Designing a nanobody against a Streptomyces DUF5133 protein

The target is a DUF5133 domain-containing protein from Streptomyces, and the sequence used here may be just one domain of it.

Target sequence: MLLPDRNTVERLLRHYRTQEQSVLDGPCDLSVRRRFEDTAYTLCVLMGVRSTAEALVAAERYVATRASL

The site combines two helical stretches, spanning target residues T8 to Q19 and R34 to L46, with loop residues M1 to D5 and G48 to R50. The binder is a nanobody, whose framework carries the loops CDR1, CDR2 and CDR3.

Starting nanobody: QVQLVESGGGSVQAGGSLRLSCAASGYTSGIIIFGWFRQAPGKEREGVAALLPRFGIPYYADSVKGRFTVSLDNAKNTVYLQMNSLKPEDTALYYCAAIVRDYRNLDPGDRNEYWGQGTQVTVSA

Predicted complex (target, then binder):
């Protein structure tokens, strides 16, 4: 699978965090929850892992490593 | 369930342009990654360009950035690869690929990958 550059992964993480906050801030409709789930699934596929928790760790490390270079 | 058909391959001189198309049929609303891979003789298949349809975000291999553009026509369920400033090293069999999510199966480790048959691109010096 082609791995996106740092900027792409950062944008996906930003989408995830914004969507997560919307879900945590109160009741949300099904479409908002589906977008959140789609973002999480996309991160899992791109990072080559099976869980959202693993995907977030991998994505954050990827973004941080490229920033230090 | 999803079928991918590539077209647009051919032969051009170095510096030339080609536009590849990949039409998806069957159930296409679950496509989460839609993109292009290539394989040159004697080499491993490599990613070229992909698009995240849900987000409208394209991304590229370093070797093609600035020369290739991936885009999507949602109405036709077709992804395109515009290839400009072609080089002999771009010669390869180009494959369309899609990762499809089945919303009834939410396990990220259980994904459906679909591949086209490939279209040949040959760039002469």
């Amino acid at each position: 699978m082609l791995l996106p550059d740092r900027n792409t992964v950062e944008r996906l993480l930003r989408h995830y965090r914004t969507q997560e906050q919307s879900v945590l801030d109160g009741p949300c409709d099904l479409s908002v929850r589906r977008r959140f789930e789609d973002t999480a699934y996309t991160l899992c596929v791109l990072m080559g892992v099976r869980s959202t928790a693993e995907a977030l760790v991998a994505a954050e490390r990827y973004v941080a490593t490229r920033a230090s270079l | 369930q999803v079928q991918l058909v590539e077209s647009g391959g051919g032969s051009v001189q170095a510096g030339g342009s080609l536009r590849l198309s990949c039409a998806a049929s069957g159930y296409t609303s679950g496509i989460i990654i839609f993109g292009w891979f290539r394989q040159a003789p004697g080499k491993e298949r490599e990613g070229v360009a992909a698009l995240l349809p849900r987000f409208g975000i394209p991304y590229y291999a370093d070797s093609v950035k600035g020369r290739f553009t991936v885009s999507l026509d949602n109405a036709k369920n077709t992804v395109y690869l515009q290839m400009n400033s072609l080089k002999p090293e771009d010669t390869a069999l180009y494959y369309c690929a899609a990762i499809v999510r089945d919303y009834r199966n939410l396990d990220p480790g259980d994904r459906n990958e679909y591949w086209g048959q490939g279209t040949q691109v040959t760039v002469s010096a």

Numbering runs sequentially along each chain, not by an antibody scheme. All structures and outcomes here are computed predictions, and none has been measured. Each mutant is made from, and compared with, the running best, initially the starting nanobody.

What happens with I to Y at position 99 and Y to G at position 103, both in CDR3?

Prediction: The pair is neutral and is not kept. Y99 retains the contact with target M1 and adds V45, while G103 gives up a hydrogen bond to target D38. Nearby, binder R101 gains a salt bridge to target E37, so gains may offset losses.

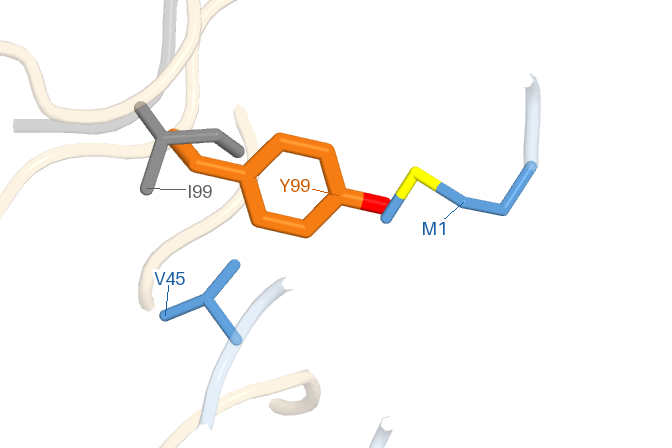
I to Y at position 99, with the old side chain gray, the new one orange and target M1 and V45 blue. These views use one predicted model apiece and draw its polar contacts as dashes; the discussion ignores those that don't recur across predictions.

What about D to N at position 110, in CDR3?

Prediction: The mutant ranks about level, and the running best stays. Either residue only grazes target Y41, which suggests that this negative charge matters little to the interface.

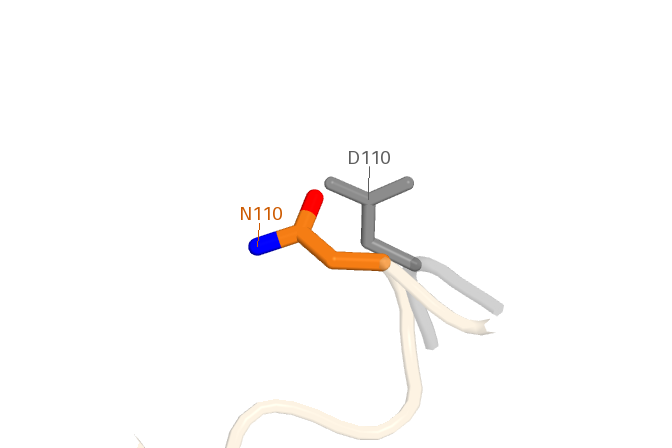
D to N at position 110, with no target residue near enough to draw.

How does I to T at position 33 in CDR1 fare alongside R to K at position 111 in CDR3?

Prediction: Expected affinity is essentially unchanged, and neither replacement is kept. I33 rested against target L46 and R111 against target V45, whereas the new residues make no lasting contact. Binder L52 picks up target L46, perhaps compensating.

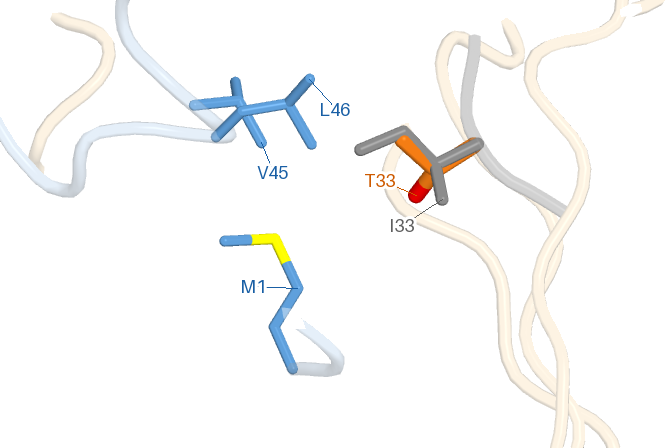
I to T at position 33, beside target M1, V45 and L46.

What follows from L to Y at position 52 in CDR2 and G to R at position 109 in CDR3?

Prediction: The mutant scores far below the running best and is dropped. L52 sat against target L12 and T42, and G109 skimmed target R50, but now the nanobody cannot be placed reliably. Tyrosine might crowd the helices, or arginine might repel R50; the two effects cannot be separated.

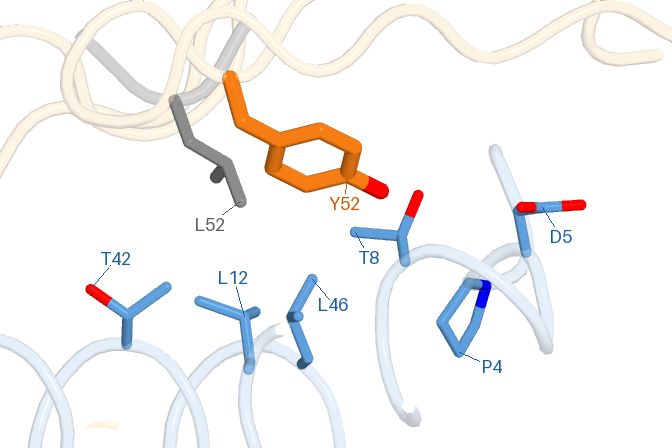
L to Y at position 52, with target residues including L12, T42 and L46.

And Y to S at position 59 in CDR2, with I to T at position 99 in CDR3?

Prediction: The pair is expected to reduce affinity and is set aside. Y59 hydrogen-bonded to the backbone of target L2 and lay across L2, L3 and P4, while serine only brushes D5 and T8. T99 loses the contact with target M1. Both smaller, polar residues plausibly loosen the hold on the target's nonpolar N-terminus.

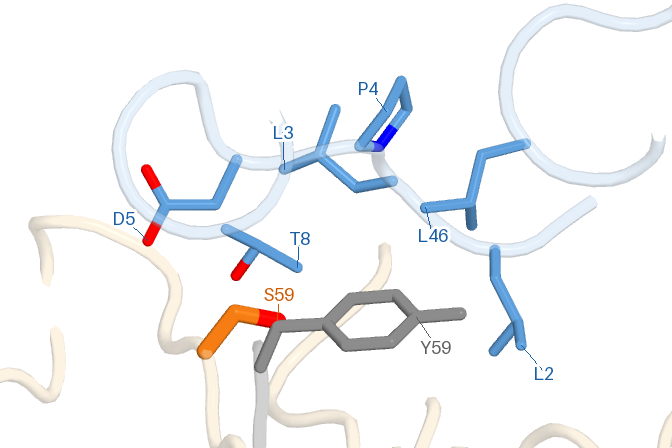
Y to S at position 59, with target residues including L2, L3 and P4.

What does F to N at position 55, in CDR2, do?

Prediction: It is strongly deleterious and is not kept. F55 nestled among target L12, H15 and T39, and with asparagine no dependable binding arrangement emerges. The ring touches both helical stretches, so it probably provides an anchor that a small polar amide cannot.

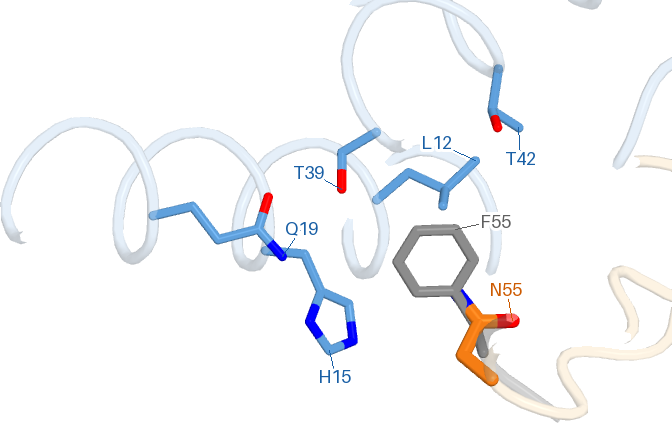
F to N at position 55, laid onto the earlier design's pose near target L12, H15 and T39.

What about F to W at position 55 in CDR2, with R to D at position 101 in CDR3?

Prediction: The mutant ranks far lower and is discarded. Its placement is uncertain, leaving only the old contacts as clues. R101 formed a salt bridge with target D38 and a hydrogen bond to the backbone of E37, so aspartate would face an acidic patch. Tryptophan may also be too bulky for the space by target L12 and H15. Either could be responsible.

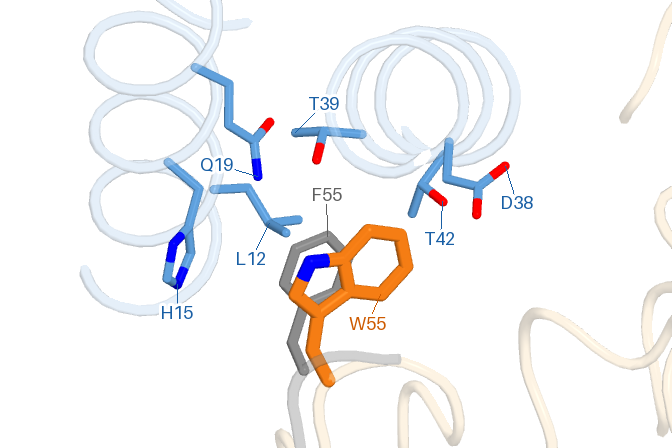
F to W at position 55, with target residues including L12, H15 and T39.

How do R to Q at position 54 in CDR2 and G to L at position 109 in CDR3 fare?

Prediction: The pair is expected to enhance affinity, and this mutant becomes the running best. Q54 surrenders a salt bridge to target D38, but L109 lies against target G48, V49 and R50, a loop that glycine hardly reached. Binder I32 also gains target T42, and binder P108 gains target V45. Added packing is a plausible cause, though neither replacement is tested alone.

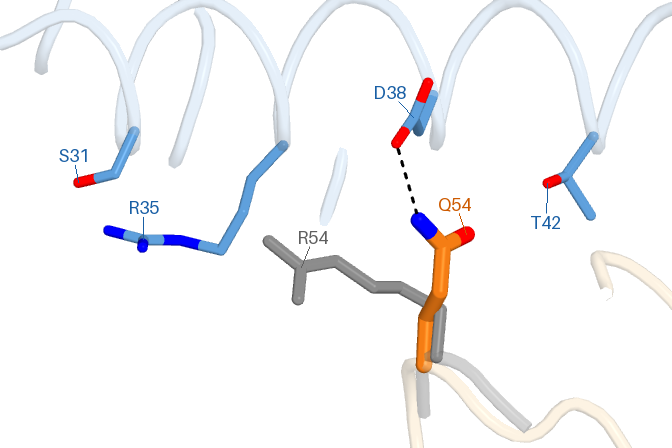
R to Q at position 54, near target S31, R35, D38 and T42.

What comes of I to E at position 57, in CDR2?

Prediction: Computed affinity is far lower, so isoleucine stays. I57 packed against target T8 and R11. Glutamate forms a salt bridge with R11 but loses T8, and binder I32 loses target T42. The new charge pair may not repay the cost of stripping water from a carboxylate.

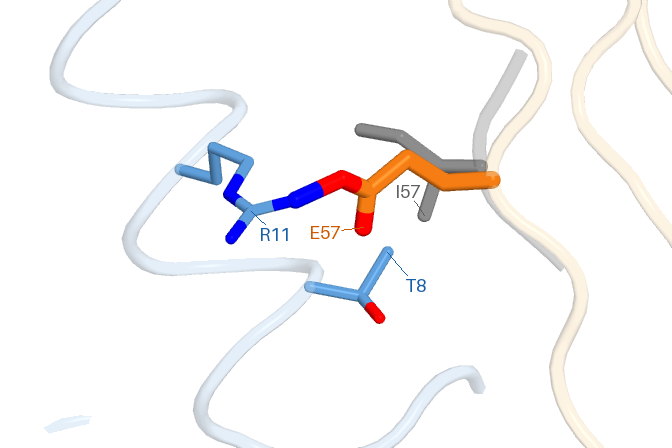
I to E at position 57, beside target T8 and R11.

What happens with D to G at position 107 and L to F at position 109, both in CDR3?

Prediction: The mutant scores below the running best and is left behind. Glycine removes the salt bridge from D107 to target R50. F109 still meets R50 but lacks leucine's contacts with target G48 and V49. Both replacements thin the coverage of the same loop, which likely explains the decline.

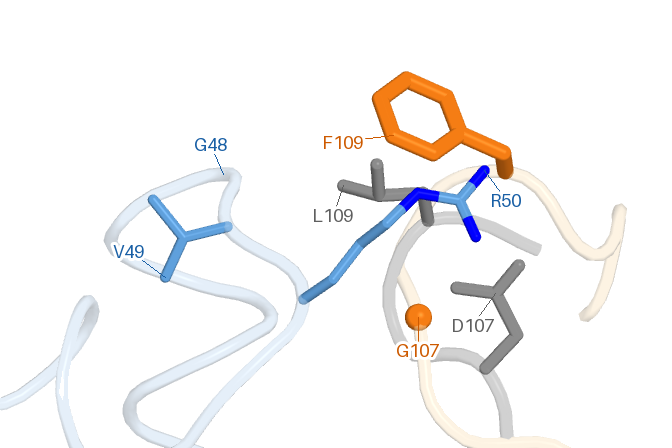
D to G at position 107 and L to F at position 109, with target G48, V49 and R50.

And Q to L at position 54 with F to L at position 55, both in CDR2?

Prediction: The pair is deleterious and is not carried forward. L54 packs against target D38 and T39, where glutamine made little contact. L55 keeps target L12 and H15 but loses T39, and binder L52 slips off target L12. Leucine may fill the ring's space incompletely, although position 54 could contribute.

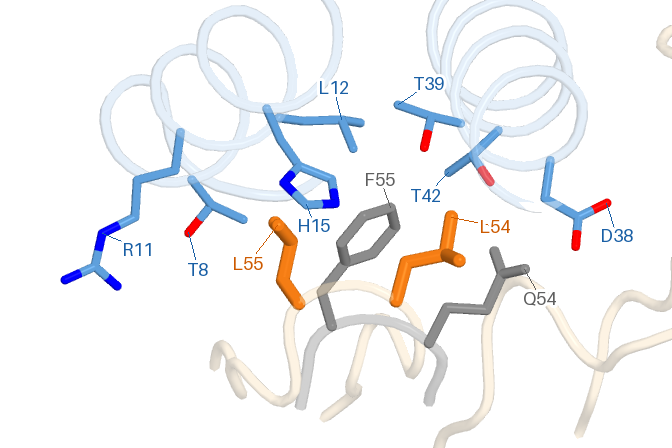
Q to L at position 54 and F to L at position 55, with target residues including L12, H15, D38 and T39.

What does I to F at position 33, in CDR1, do?

Prediction: It is expected to reduce affinity, and isoleucine remains. I33 touches target M1 and L46 in the running best, but phenylalanine keeps only M1, and neighboring binder I32 loses target T42. Threonine also lost L46 in an earlier, neutral mutant, so awkward bulk seems a likelier cause than that lost contact alone.

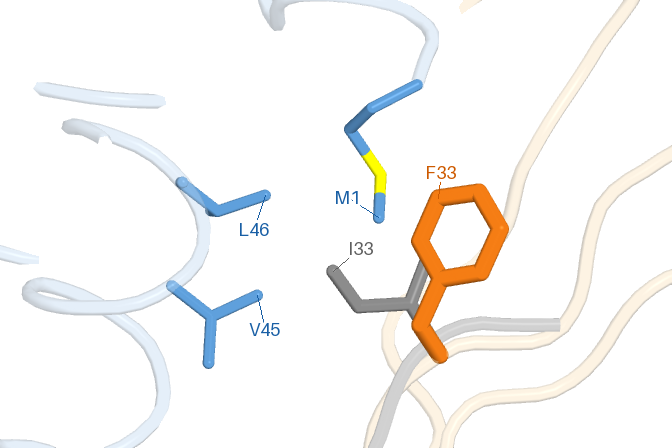
I to F at position 33, near target M1, V45 and L46.

How about Q to K at position 54 and Y to L at position 59, both in CDR2?

Prediction: The mutant ranks far lower and is dropped. K54 restores a salt bridge to target D38. L59 touches target P4 and T8, but loses tyrosine's packing with L2 and L3 and its backbone hydrogen bond. Together with the serine mutant, this hints that the tyrosine matters, without isolating it.

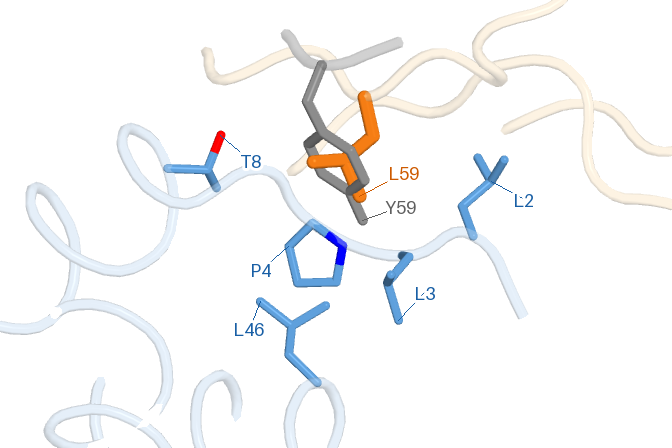
Y to L at position 59, with target residues including L2, L3, P4 and T8.

What follows from I to K at position 99 and L to I at position 109, both in CDR3?

Prediction: Modelled affinity is lower, so neither is kept. I109 contacts target G48, V49 and R50 just as leucine did, while K99 trades target M1 for V45. A charge beside that nonpolar surface may be costly, though isoleucine's different branching could also matter.

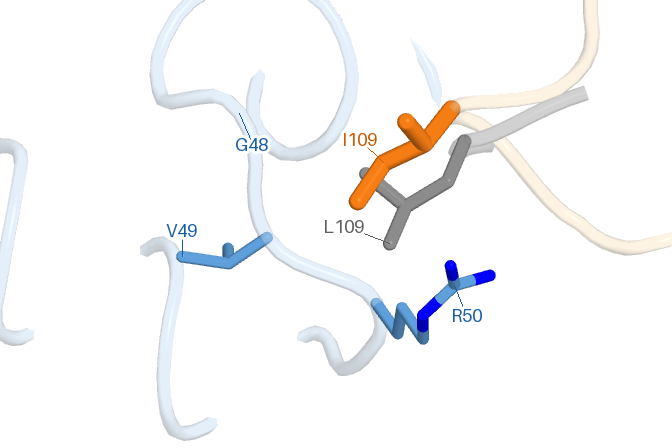
L to I at position 109, beside target G48, V49 and R50.

What comes of R to A at position 111, in CDR3?

Prediction: The replacement is beneficial and joins the running best. Arginine leaned on target M1 and V45, whereas alanine only skims Y41 and V45, and binder I32 loses target T42. These contacts do not explain the gain. Removing a long, charged side chain from nonpolar surroundings is one possibility.

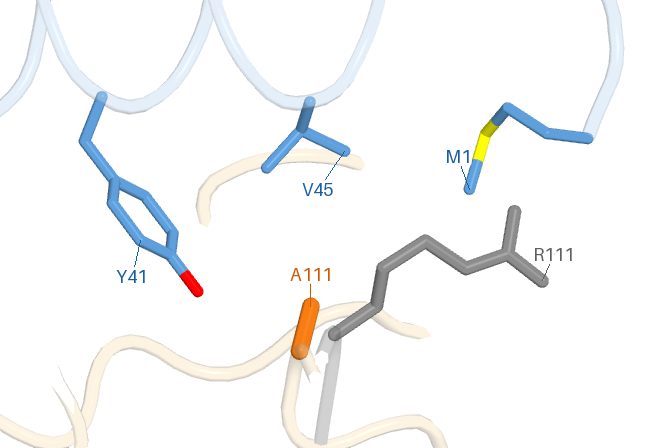
R to A at position 111, near target M1, Y41 and V45.

What happens with Y to E at position 59 in CDR2 and L to Q at position 106 in CDR3?

Prediction: The mutant scores far below the running best and is set aside. E59 hydrogen-bonds to target T8, but abandons L2, L3 and P4 and brings a negative charge close to target D5. Binder Q54 also switches hydrogen-bond partners, while position 106 stays at the fringe of target Y41. Lost packing and repulsion at position 59 seem the likeliest causes.

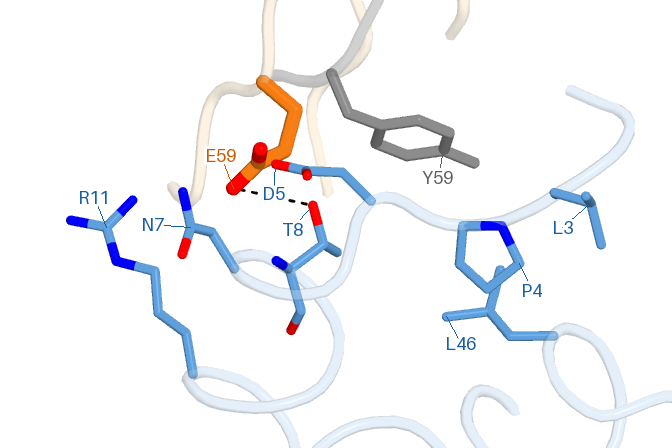
Y to E at position 59, with target residues including L3, P4, D5 and T8.

How do F to Y at position 34 in CDR1 and L to P at position 106 in CDR3 fare?

Prediction: The mutant ranks higher and becomes the running best. Before and after, position 34 makes no persistent target contact and position 106 only grazes target Y41. Elsewhere, binder I32 and I33 gain target T42, and binder Q54 hydrogen-bonds to target Q19, while some contacts with target M1, T8 and D38 disappear. The effect appears indirect, perhaps through loop shape, and cannot be assigned to either replacement.

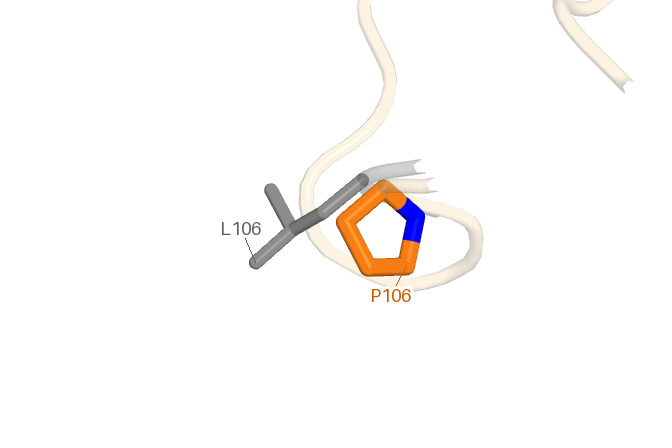
L to P at position 106, with no target residue near enough to draw.

That mutant is the overall best, ranking far higher than the start, with a confidently predicted interface. It carries F to Y at position 34, R to Q at position 54, L to P at position 106, G to L at position 109 and R to A at position 111.

Final nanobody: QVQLVESGGGSVQAGGSLRLSCAASGYTSGIIIYGWFRQAPGKEREGVAALLPQFGIPYYADSVKGRFTVSLDNAKNTVYLQMNSLKPEDTALYYCAAIVRDYRNPDPLDANEYWGQGTQVTVSA

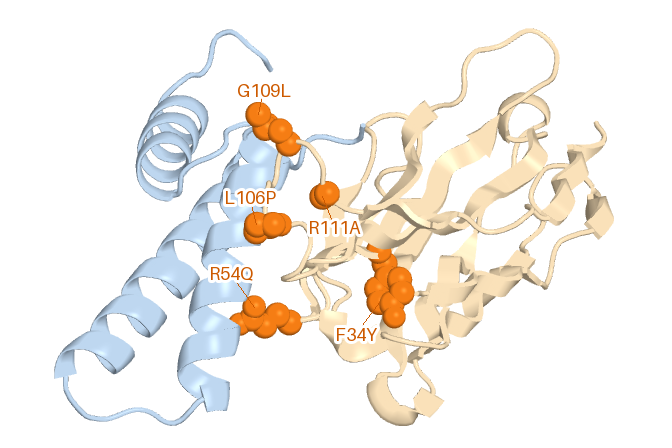
The final complex, with the target pale blue, the binder pale orange and side chains that differ from the start as orange spheres.

For this target, the predictions favor a well-fitted nonpolar face on CDR2. That means phenylalanine at position 55 against target L12, H15 and T39, isoleucine at 57 along target R11, leucine at 52 beside target L12, and tyrosine at 59 to cover the target's N-terminus and hydrogen-bond to its backbone. Single replacements support positions 55 and 57, while the evidence for 52 and 59 comes from pairs. Around this face, the best design uses glutamine at 54 for hydrogen bonds and isoleucines at 32 and 33 to cover target Y41, T42 and L46.

In CDR3, the favored design matches binder R101 with target E37 and D38, and binder D107 with target R50. Binder P108 and L109 cover the end of the helix and the following loop, with a small alanine at 111. The predictions argue against shrinking the rings at 55 and 59, adding bulk at 33 or possibly 52, and putting acidic residues at 57, 59 or 101. They also discourage trading snug packing for a new salt bridge.